# A helical minibinder on serine/threonine-protein phosphatase 1

The surface covered by the binder on serine/threonine-protein phosphatase 1 from Sphingomonadales comprised two helices, a strand and an acidic loop. Nonpolar side chains lay toward its middle, with mostly acidic ones around them. The 68-residue binder laid its first helix across this patch, while its second helix reached one edge.

Target sequence: MLGLSRNRVKTAQTAAGERVYAIGDVHGCHALLRRLIEMIVEDCERGPRDFDHMRIIFLGDLIDRGPSSGACLQLVHDLVAESGSELILGNHEDMMLESIRGNPAAQRAWLANGGDATLYSYGVSPPSSGEDSFDFADRLARAVPEHIVGLLETAATQASSGDYLFVHAGVRPGVPLKQQDPLDLYSIREEFTHSADWHGAMVVHGHSMVDDVEVYPNRIACDTGAYRTGKLSCICVQDRDLYALTT

Starting binder sequence: MLAGNNDGRPLTPEDYEEIRLYIRLFHPMLMGAQRRAARRGEPMSEADQARLRQMLALIEFLLRNPPP

Predicted complex (target, then binder):
Amino acid sequence: MLGLSRNRVKTAQTAAGERVYAIGDVHGCHALLRRLIEMIVEDCERGPRDFDHMRIIFLGDLIDRGPSSGACLQLVHDLVAESGSELILGNHEDMMLESIRGNPAAQRAWLANGGDATLYSYGVSPPSSGEDSFDFADRLARAVPEHIVGLLETAATQASSGDYLFVHAGVRPGVPLKQQDPLDLYSIREEFTHSADWHGAMVVHGHSMVDDVEVYPNRIACDTGAYRTGKLSCICVQDRDLYALTT
Amino acid sequence: MLAGNNDGRPLTPEDYEEIRLYIRLFHPMLMGAQRRAARRGEPMSEADQARLRQMLALIEFLLRNPPP
Repeated sequence: MLGLSRNRVKTAQTAAGERVYAIGDVHGCHALLRRLIEMIVEDCERGPRDFDHMRIIFLGDLIDRGPSSGACLQLVHDLVAESGSELILGNHEDMMLESIRGNPAAQRAWLANGGDATLYSYGVSPPSSGEDSFDFADRLARAVPEHIVGLLETAATQASSGDYLFVHAGVRPGVPLKQQDPLDLYSIREEFTHSADWHGAMVVHGHSMVDDVEVYPNRIACDTGAYRTGKLSCICVQDRDLYALTT
Repeated sequence: MLAGNNDGRPLTPEDYEEIRLYIRLFHPMLMGAQRRAARRGEPMSEADQARLRQMLALIEFLLRNPPP
């Protein structure tokens, strides 16, 4: 019975000495993000186990929809710069970066997907009818601090710890992990979430919303829809142990 | 938004909460680094020492600029 050995969740483990907190989609919910960081600190203070390395990994989608995209970007920038936290690129960060670069298709996609909330947080008016994409990009680039653009430009597309792979969206089933297209890593949906395949790692991801953090044999879904639910979640993993923290 | 330059303006409650957040976050990271260094019989890394200096600087800043 090949199915009897498929319980990968119980056997997945981090790299030795690592504790990882992976945070799902934030979407401008700065107050929830601050609260979740406080809960992570409280968890470390109560923690039953030592670790050599504590990692905080943001799974992307810090911006859009919710009220405080700029504040979220600044907080994450500071945590990356000062604490060694890691940012994984989400599809919303990719759209913002490409919009700053003047890509007209990205500007349209971004605004169709809640980019107006991020513009508002930076005091930027939406593009006027007929406005050239480079003129809009210039206004946007002047409003967004250079260090924030730098954060987005240096964001990784993935991170790992032992058996765990951390990505924004997922992986393409049947493609080796070393050959994944970055576009899939931050945008894939049902092709990934409907797959029962073992991908070669336990894949921790956001992007596809769930009501509560969900653990599957091959993946862990961490996007609990903070901007609609008030629930911002992370998964904590260390060795073979895992649990969620939710605001 | 780390303390060290407040442009001479008073700190807001949000500013104090942010400074507290960083101090509390640095603490478990430095405890891990200390355990790692002790296990290996080596001093903490350059990066970890810089983080310790940052934490101490934030604490000193709060002592000089106490909340109302």

All structures and binding effects were predictions from evaluating modelled interfaces, and none was measured. Each mutant carried one mutation in the binder and was compared with the baseline, the best design up to that point.

## The edge at target Asp78 and Glu82

Once glutamate 18 was changed to tyrosine, the predicted interaction with the target was undermined. This first-helix glutamate had sat near the like charge of target Asp78, whereas the tyrosine hydrogen-bonded to target His30. Trading a repulsion for a hydrogen bond looked favorable, so the contacts did not explain the loss.

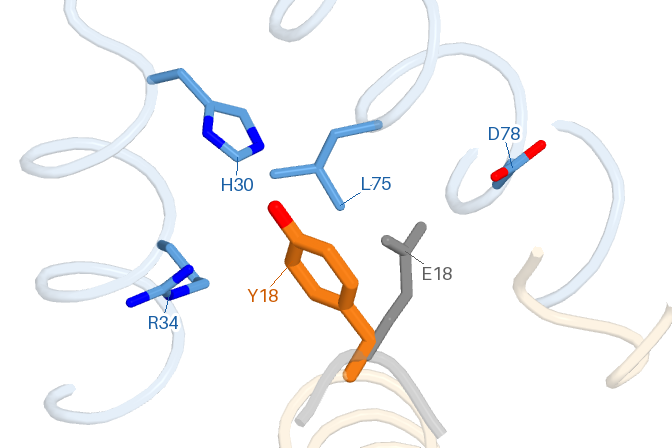
Glutamate 18 to tyrosine near target His30, Arg34, Leu75 and Asp78, with the old side chain gray, the new one orange and target residues blue. Throughout, dashed lines are the polar contacts of just the one model drawn; the discussion ignores those that don't recur across predictions.

Following the mutation of leucine 58 to histidine, the modelled complex was far less stable. The leucine, in the second helix, had made no consistent contact with the target, yet the mutant could not be placed reliably. A polar ring may have disturbed the binder's own packing.

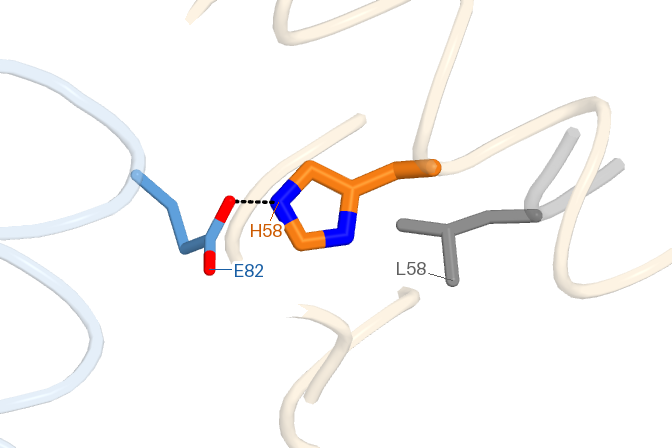
Leucine 58 to histidine, shown with target Glu82.

Tyrosine 22 to phenylalanine was assessed as a probable gain in predicted binding. The tyrosine, in the first helix, had rested against target Asp78 and Leu79. Phenylalanine kept both contacts and added target Leu75 and Glu82. Without a hydroxyl to accommodate, the ring presumably settled more easily against the leucines. This mutant became the baseline.

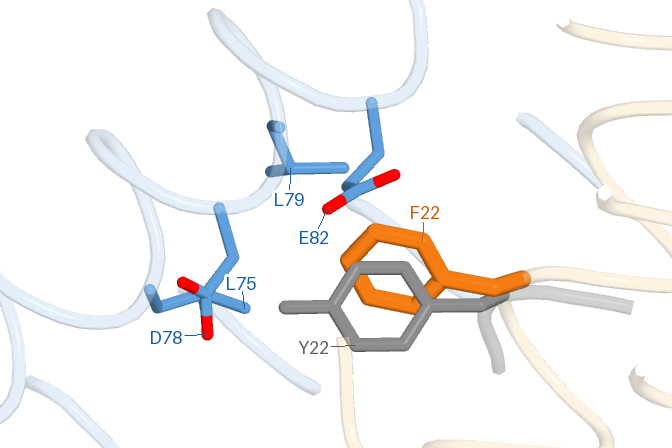
Tyrosine 22 to phenylalanine among target Leu75, Asp78, Leu79 and Glu82.

Relative to that baseline, glutamine 54 to glutamate was predicted to bind about equally well. A hydrogen bond from the second helix to target Glu82 gave way to two neighboring negative charges. Water may have screened the repulsion at this edge. The glutamine was retained.

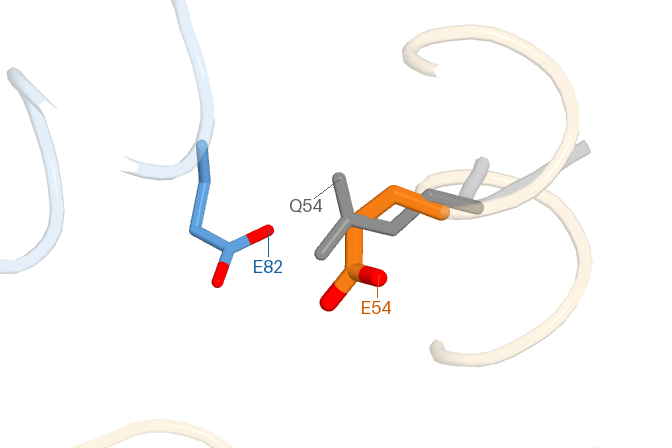
Glutamine 54 to glutamate beside target Glu82.

## The acidic loop and the polar rim

With arginine 36 changed to leucine, the computed interaction was greatly weakened. The arginine, late in the first helix, had lain against Asp52 in the target's loop. The binder now adopted another position, in which the leucine only grazed target Asp50. A long, positive side chain probably suited this acidic loop better than a short hydrocarbon.

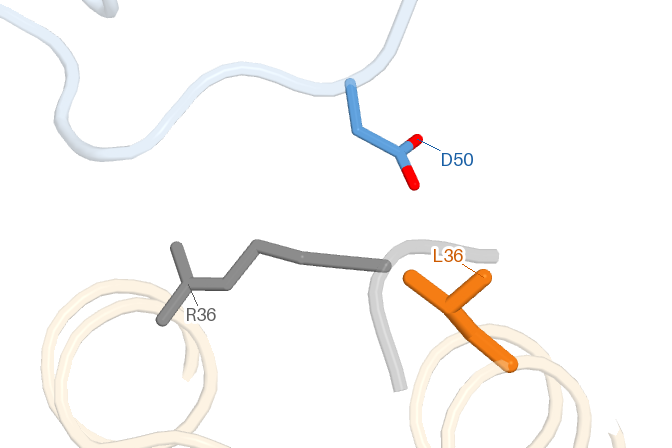
Arginine 36 to leucine near target Asp50, with the old binder superimposed on the new pose.

After arginine 24 was mutated to leucine, the predicted complex was much less stable. From the first helix, the arginine had both covered target Val41 and formed a salt bridge with target Glu45. Leucine could offer nonpolar surface but no charge, and no dependable binding arrangement emerged, suggesting that the ion pair helped to locate the helix.

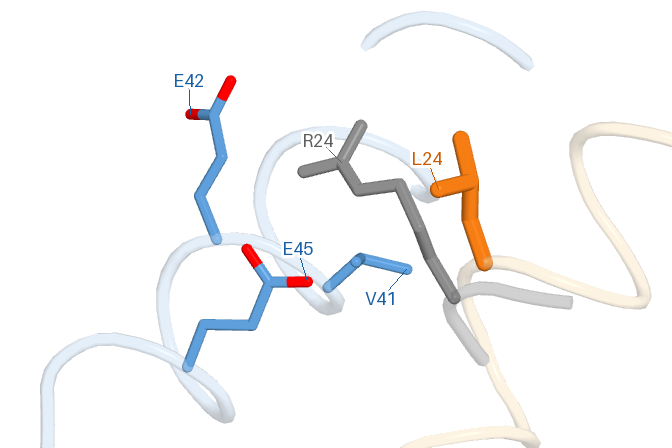
Arginine 24 to leucine near target Val41, Glu42 and Glu45.

Glycine 32 to aspartate was expected to make a far poorer binder. The glycine, in the first helix, had just brushed target Phe51 and Asp52. The aspartate found no lasting partner, and the binder shifted. Added bulk, negative charge or both probably prevented a close approach to the loop.

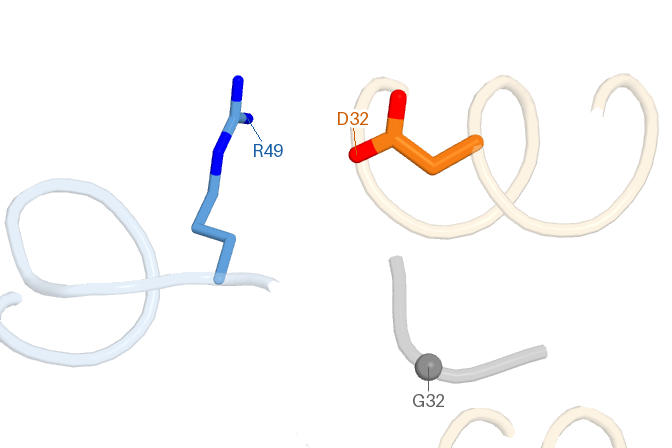
Glycine 32 to aspartate near target Arg49, with the old binder superimposed on the new pose.

Against the baseline, arginine 36 to phenylalanine bound far worse in the prediction. The contact with target Asp52 disappeared, the ring made no persistent replacement, and the binder again sat differently. Aromatic and aliphatic substitutes had thus fared alike, consistent with a preference for a polar, positive group.

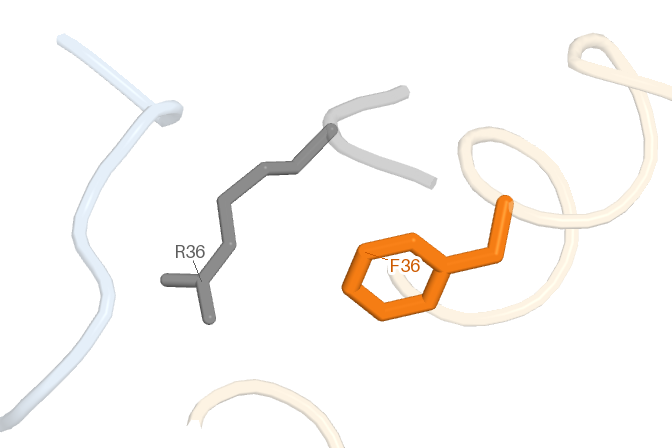
Arginine 36 to phenylalanine, with the old binder superimposed on the new pose and no target residue close enough to draw.

When arginine 51 became glutamate, the modelled interaction was weakened. This second-helix arginine had leaned on target Ser83 and hydrogen-bonded to the backbone of target Glu82 and Ser83. Glutamate, which cannot donate such bonds to carbonyl oxygens, scarcely reached either residue. A salt bridge that binder Glu18 made with target Arg34 in this baseline was also lost.

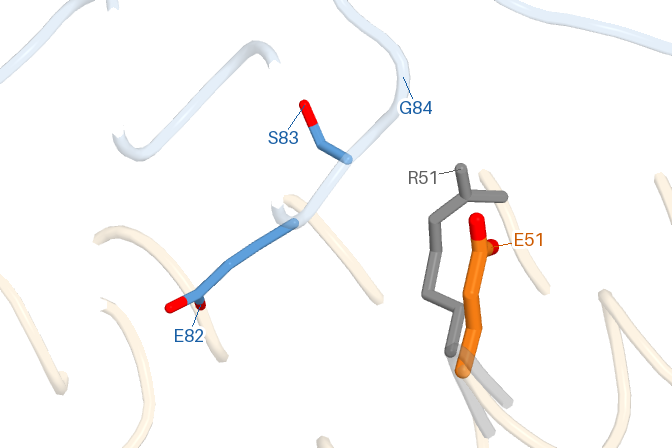
Arginine 51 to glutamate near target Glu82, Ser83 and Gly84.

## The flanks at target Asp78 and Asp52

Following the mutation of glutamate 18 to tyrosine, this time with binder Phe22 present, the predicted complex was more stable. The glutamate had paired with target Arg34 but remained close to target Asp78. Tyrosine gave up the salt bridge, removed the repulsion, packed against target Leu75 and hydrogen-bonded to Asp78. Binder Leu2 also gained contact with target Asp78, and binder Leu21 with target Arg34.

The same mutation had been unfavorable alongside binder Tyr22, so its effect depended on the residue one helical turn away. Phe22 may have let the new ring lie differently. The double mutant became the baseline.

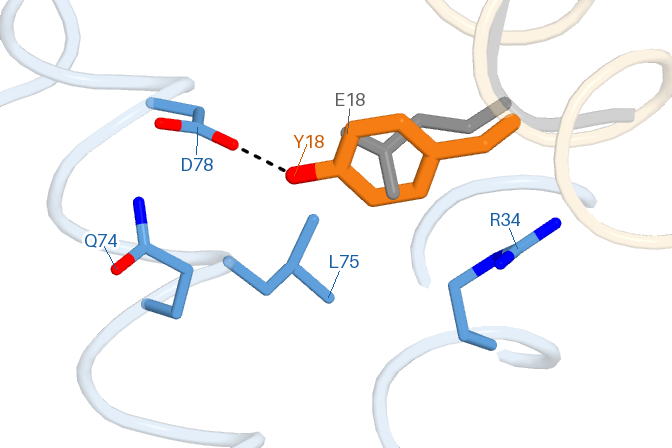
Glutamate 18 to tyrosine among target Arg34, Gln74, Leu75 and Asp78.

Tyrosine 18 to phenylalanine was judged likely to be a large loss in computed binding. The ring still met target Leu75, but the hydrogen bond to target Asp78 was gone, as were the added contacts of binder Leu2 and Leu21. New contacts through binder Pro28 and Arg36 did not compensate. Since only the hydroxyl had been removed, it appeared to anchor this end of the helix.

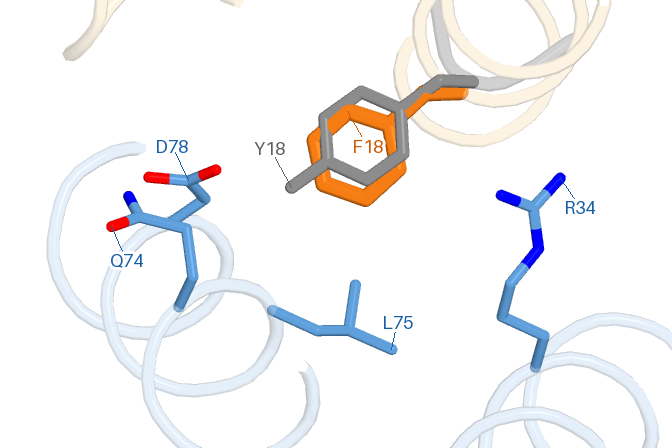
Tyrosine 18 to phenylalanine among target Arg34, Gln74, Leu75 and Asp78.

Compared with the baseline, arginine 39 to aspartate was predicted to bind far worse. Near the end of the first helix, a salt bridge to target Asp52 became a pairing of like charges. Binder Phe22 also lost touch with target Glu82, and binder Met29 with target Met54, suggesting that the repulsion unsettled packing well along the helix.

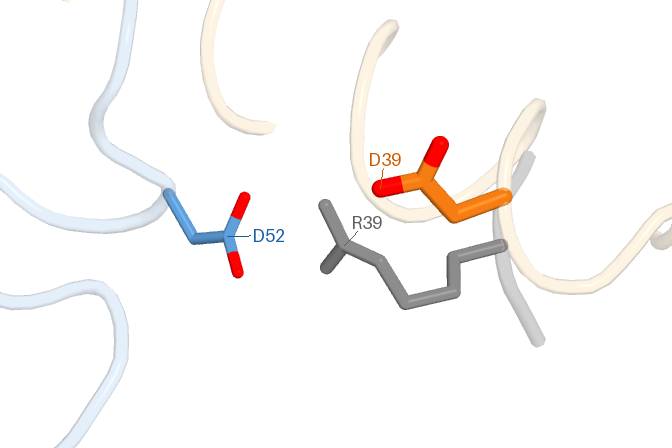
Arginine 39 to aspartate beside target Asp52.

## The nonpolar center and its border

Once leucine 21 was replaced by arginine, the predicted interaction was severely undermined. The leucine had nestled against Arg34, Ile37 and Glu38 on a target helix, and the mutant had no reliable placement. Although Glu38 offered a possible partner, a charged group was probably hard to bury against Ile37.

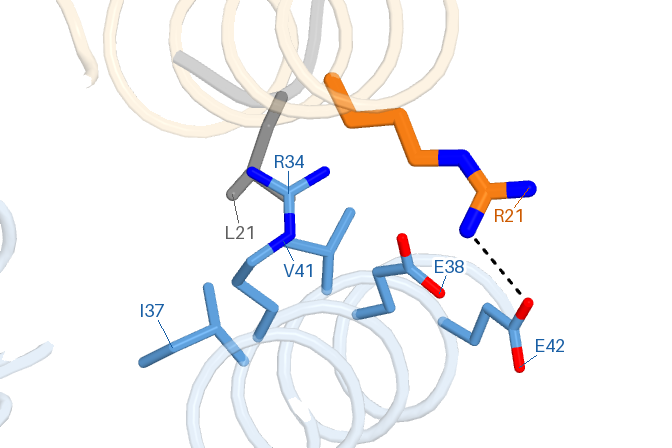
Leucine 21 to arginine near target Arg34, Ile37, Glu38, Val41 and Glu42.

After methionine 29 was changed to phenylalanine, the modelled complex was less stable. Both side chains reached from the first helix to target Met54 and Ser83. Some contacts appeared elsewhere, but binder Leu25 lost target Met54 and binder Phe26 lost target Ser83. The rigid ring may have displaced neighbors that flexible methionine had accommodated.

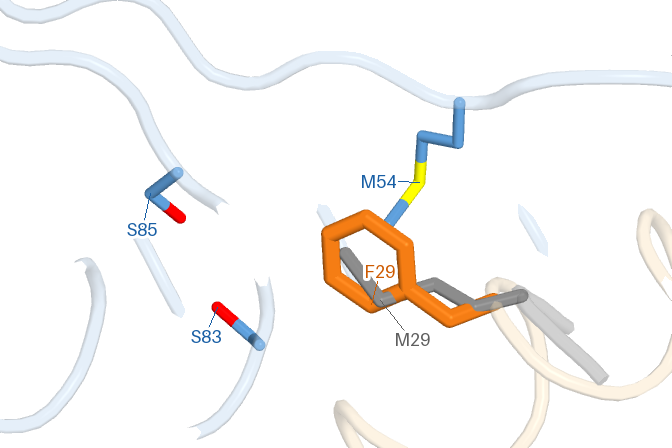
Methionine 29 to phenylalanine near target Met54, Ser83 and Ser85.

Phenylalanine 22 to methionine was classed by the prediction as a probably poorer binder. The ring had spanned target Leu75, Asp78, Leu79 and Glu82, whereas methionine retained only Glu82. Binder Tyr18 also switched its hydrogen bond from target Asp78 to Glu82. The broad ring seemed both to cover the leucines and to position its neighbor.

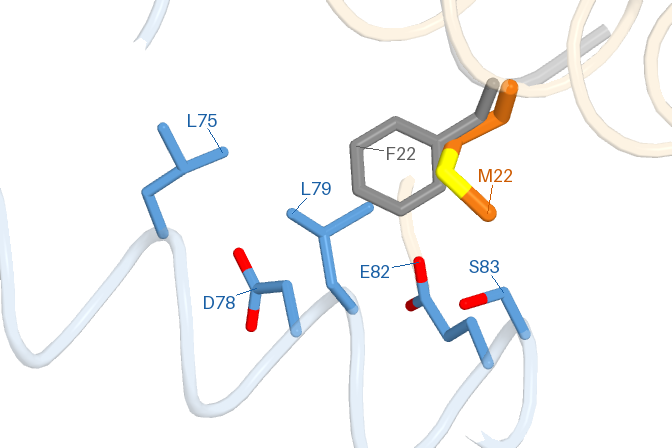
Phenylalanine 22 to methionine among target Leu75, Asp78, Leu79, Glu82 and Ser83.

Versus the baseline, proline 28 to valine was expected to bind worse. Valine kept the proline's contact with target Cys44 and added target Phe51, while the second helix gained contacts as well. However, binder Leu2, Leu21 and Phe22 each lost a partner. Proline may have shaped the first helix in a way that seated these residues.

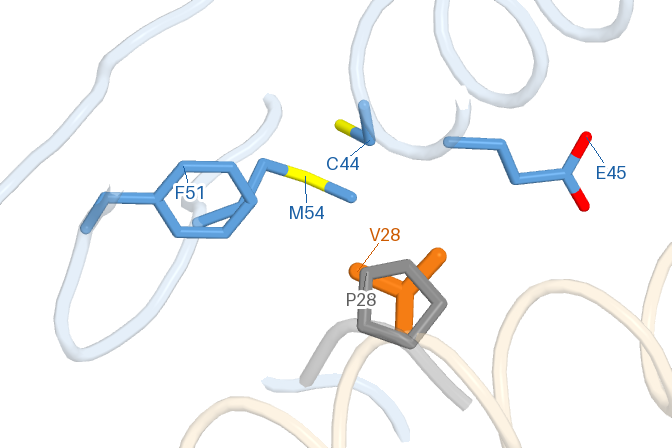
Proline 28 to valine near target Cys44, Glu45, Phe51 and Met54.

With leucine 21 changed to glutamate, the computed interaction was greatly weakened. The leucine's fit against target Arg34, Ile37 and Glu38 gave way to an uncertain binding arrangement. Charges of both signs had now been strongly disfavored here, pointing to a need for nonpolar packing.

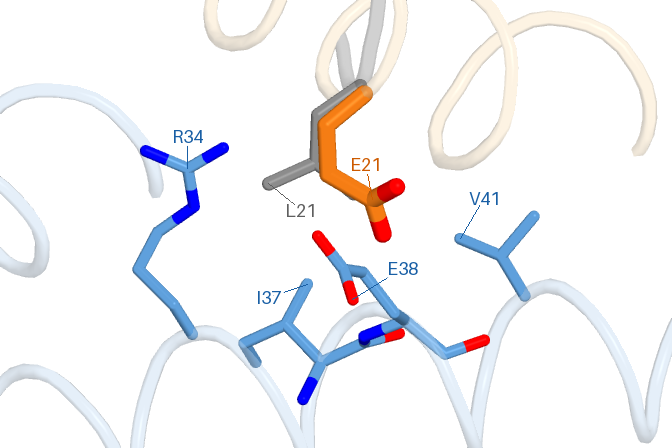
Leucine 21 to glutamate near target Arg34, Ile37, Glu38 and Val41, with the mutant superimposed on the earlier design's pose.

Following the mutation of glutamate 17 to tyrosine, the predicted complex was less stable. The glutamate, early in the first helix, had only skimmed target Arg34. Tyrosine lay against target Arg34 and Glu38 and hydrogen-bonded to the latter. However, binder Tyr18 exchanged its bond with target Asp78 for one with His30, and binder Leu2 and Leu21 lost contacts. The local gain apparently cost a better arrangement next door.

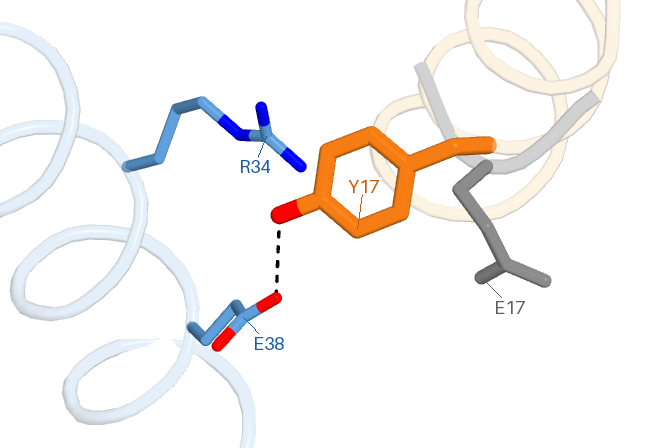
Glutamate 17 to tyrosine beside target Arg34 and Glu38.

## The interface as a whole

The best design carried tyrosine 22 to phenylalanine and glutamate 18 to tyrosine. Its interface was modelled with confidence, and it was predicted to bind far better than the starting design.

Final binder sequence: MLAGNNDGRPLTPEDYEYIRLFIRLFHPMLMGAQRRAARRGEPMSEADQARLRQMLALIEFLLRNPPP

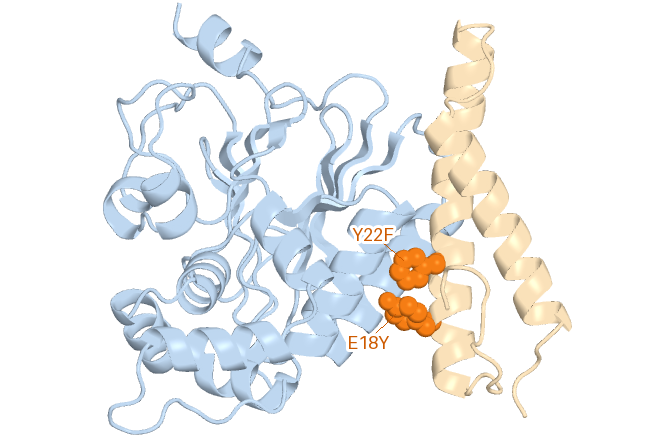
The final complex, with the target pale blue, the binder pale orange and the side chains that differ from the start as orange spheres.

At the center, the predictions favored leucine at binder position 21 against target Ile37, phenylalanine at 22 over target Leu75 and Leu79, proline at 28 and flexible methionine at 29. Binder Leu25 and Phe26 completed this packing but were never varied. With Phe22 present, position 18 favored tyrosine, whose hydroxyl reached target Asp78.

Around the rim, the predictions favored binder arginines: Arg24 for target Glu45, Arg36 and Arg39 for target Asp52, and Arg51 for the target backbone at Glu82. The untested binder Arg35 paired with target Asp50. Glycine at binder position 32 and leucine at 58 were best left in place, while 54 tolerated glutamate.

The changes disfavored in the models were charge at binder position 21, acids facing the target's acidic loop, nonpolar or acidic replacements for the tested arginines, and larger side chains that gained local contacts at their neighbors' expense.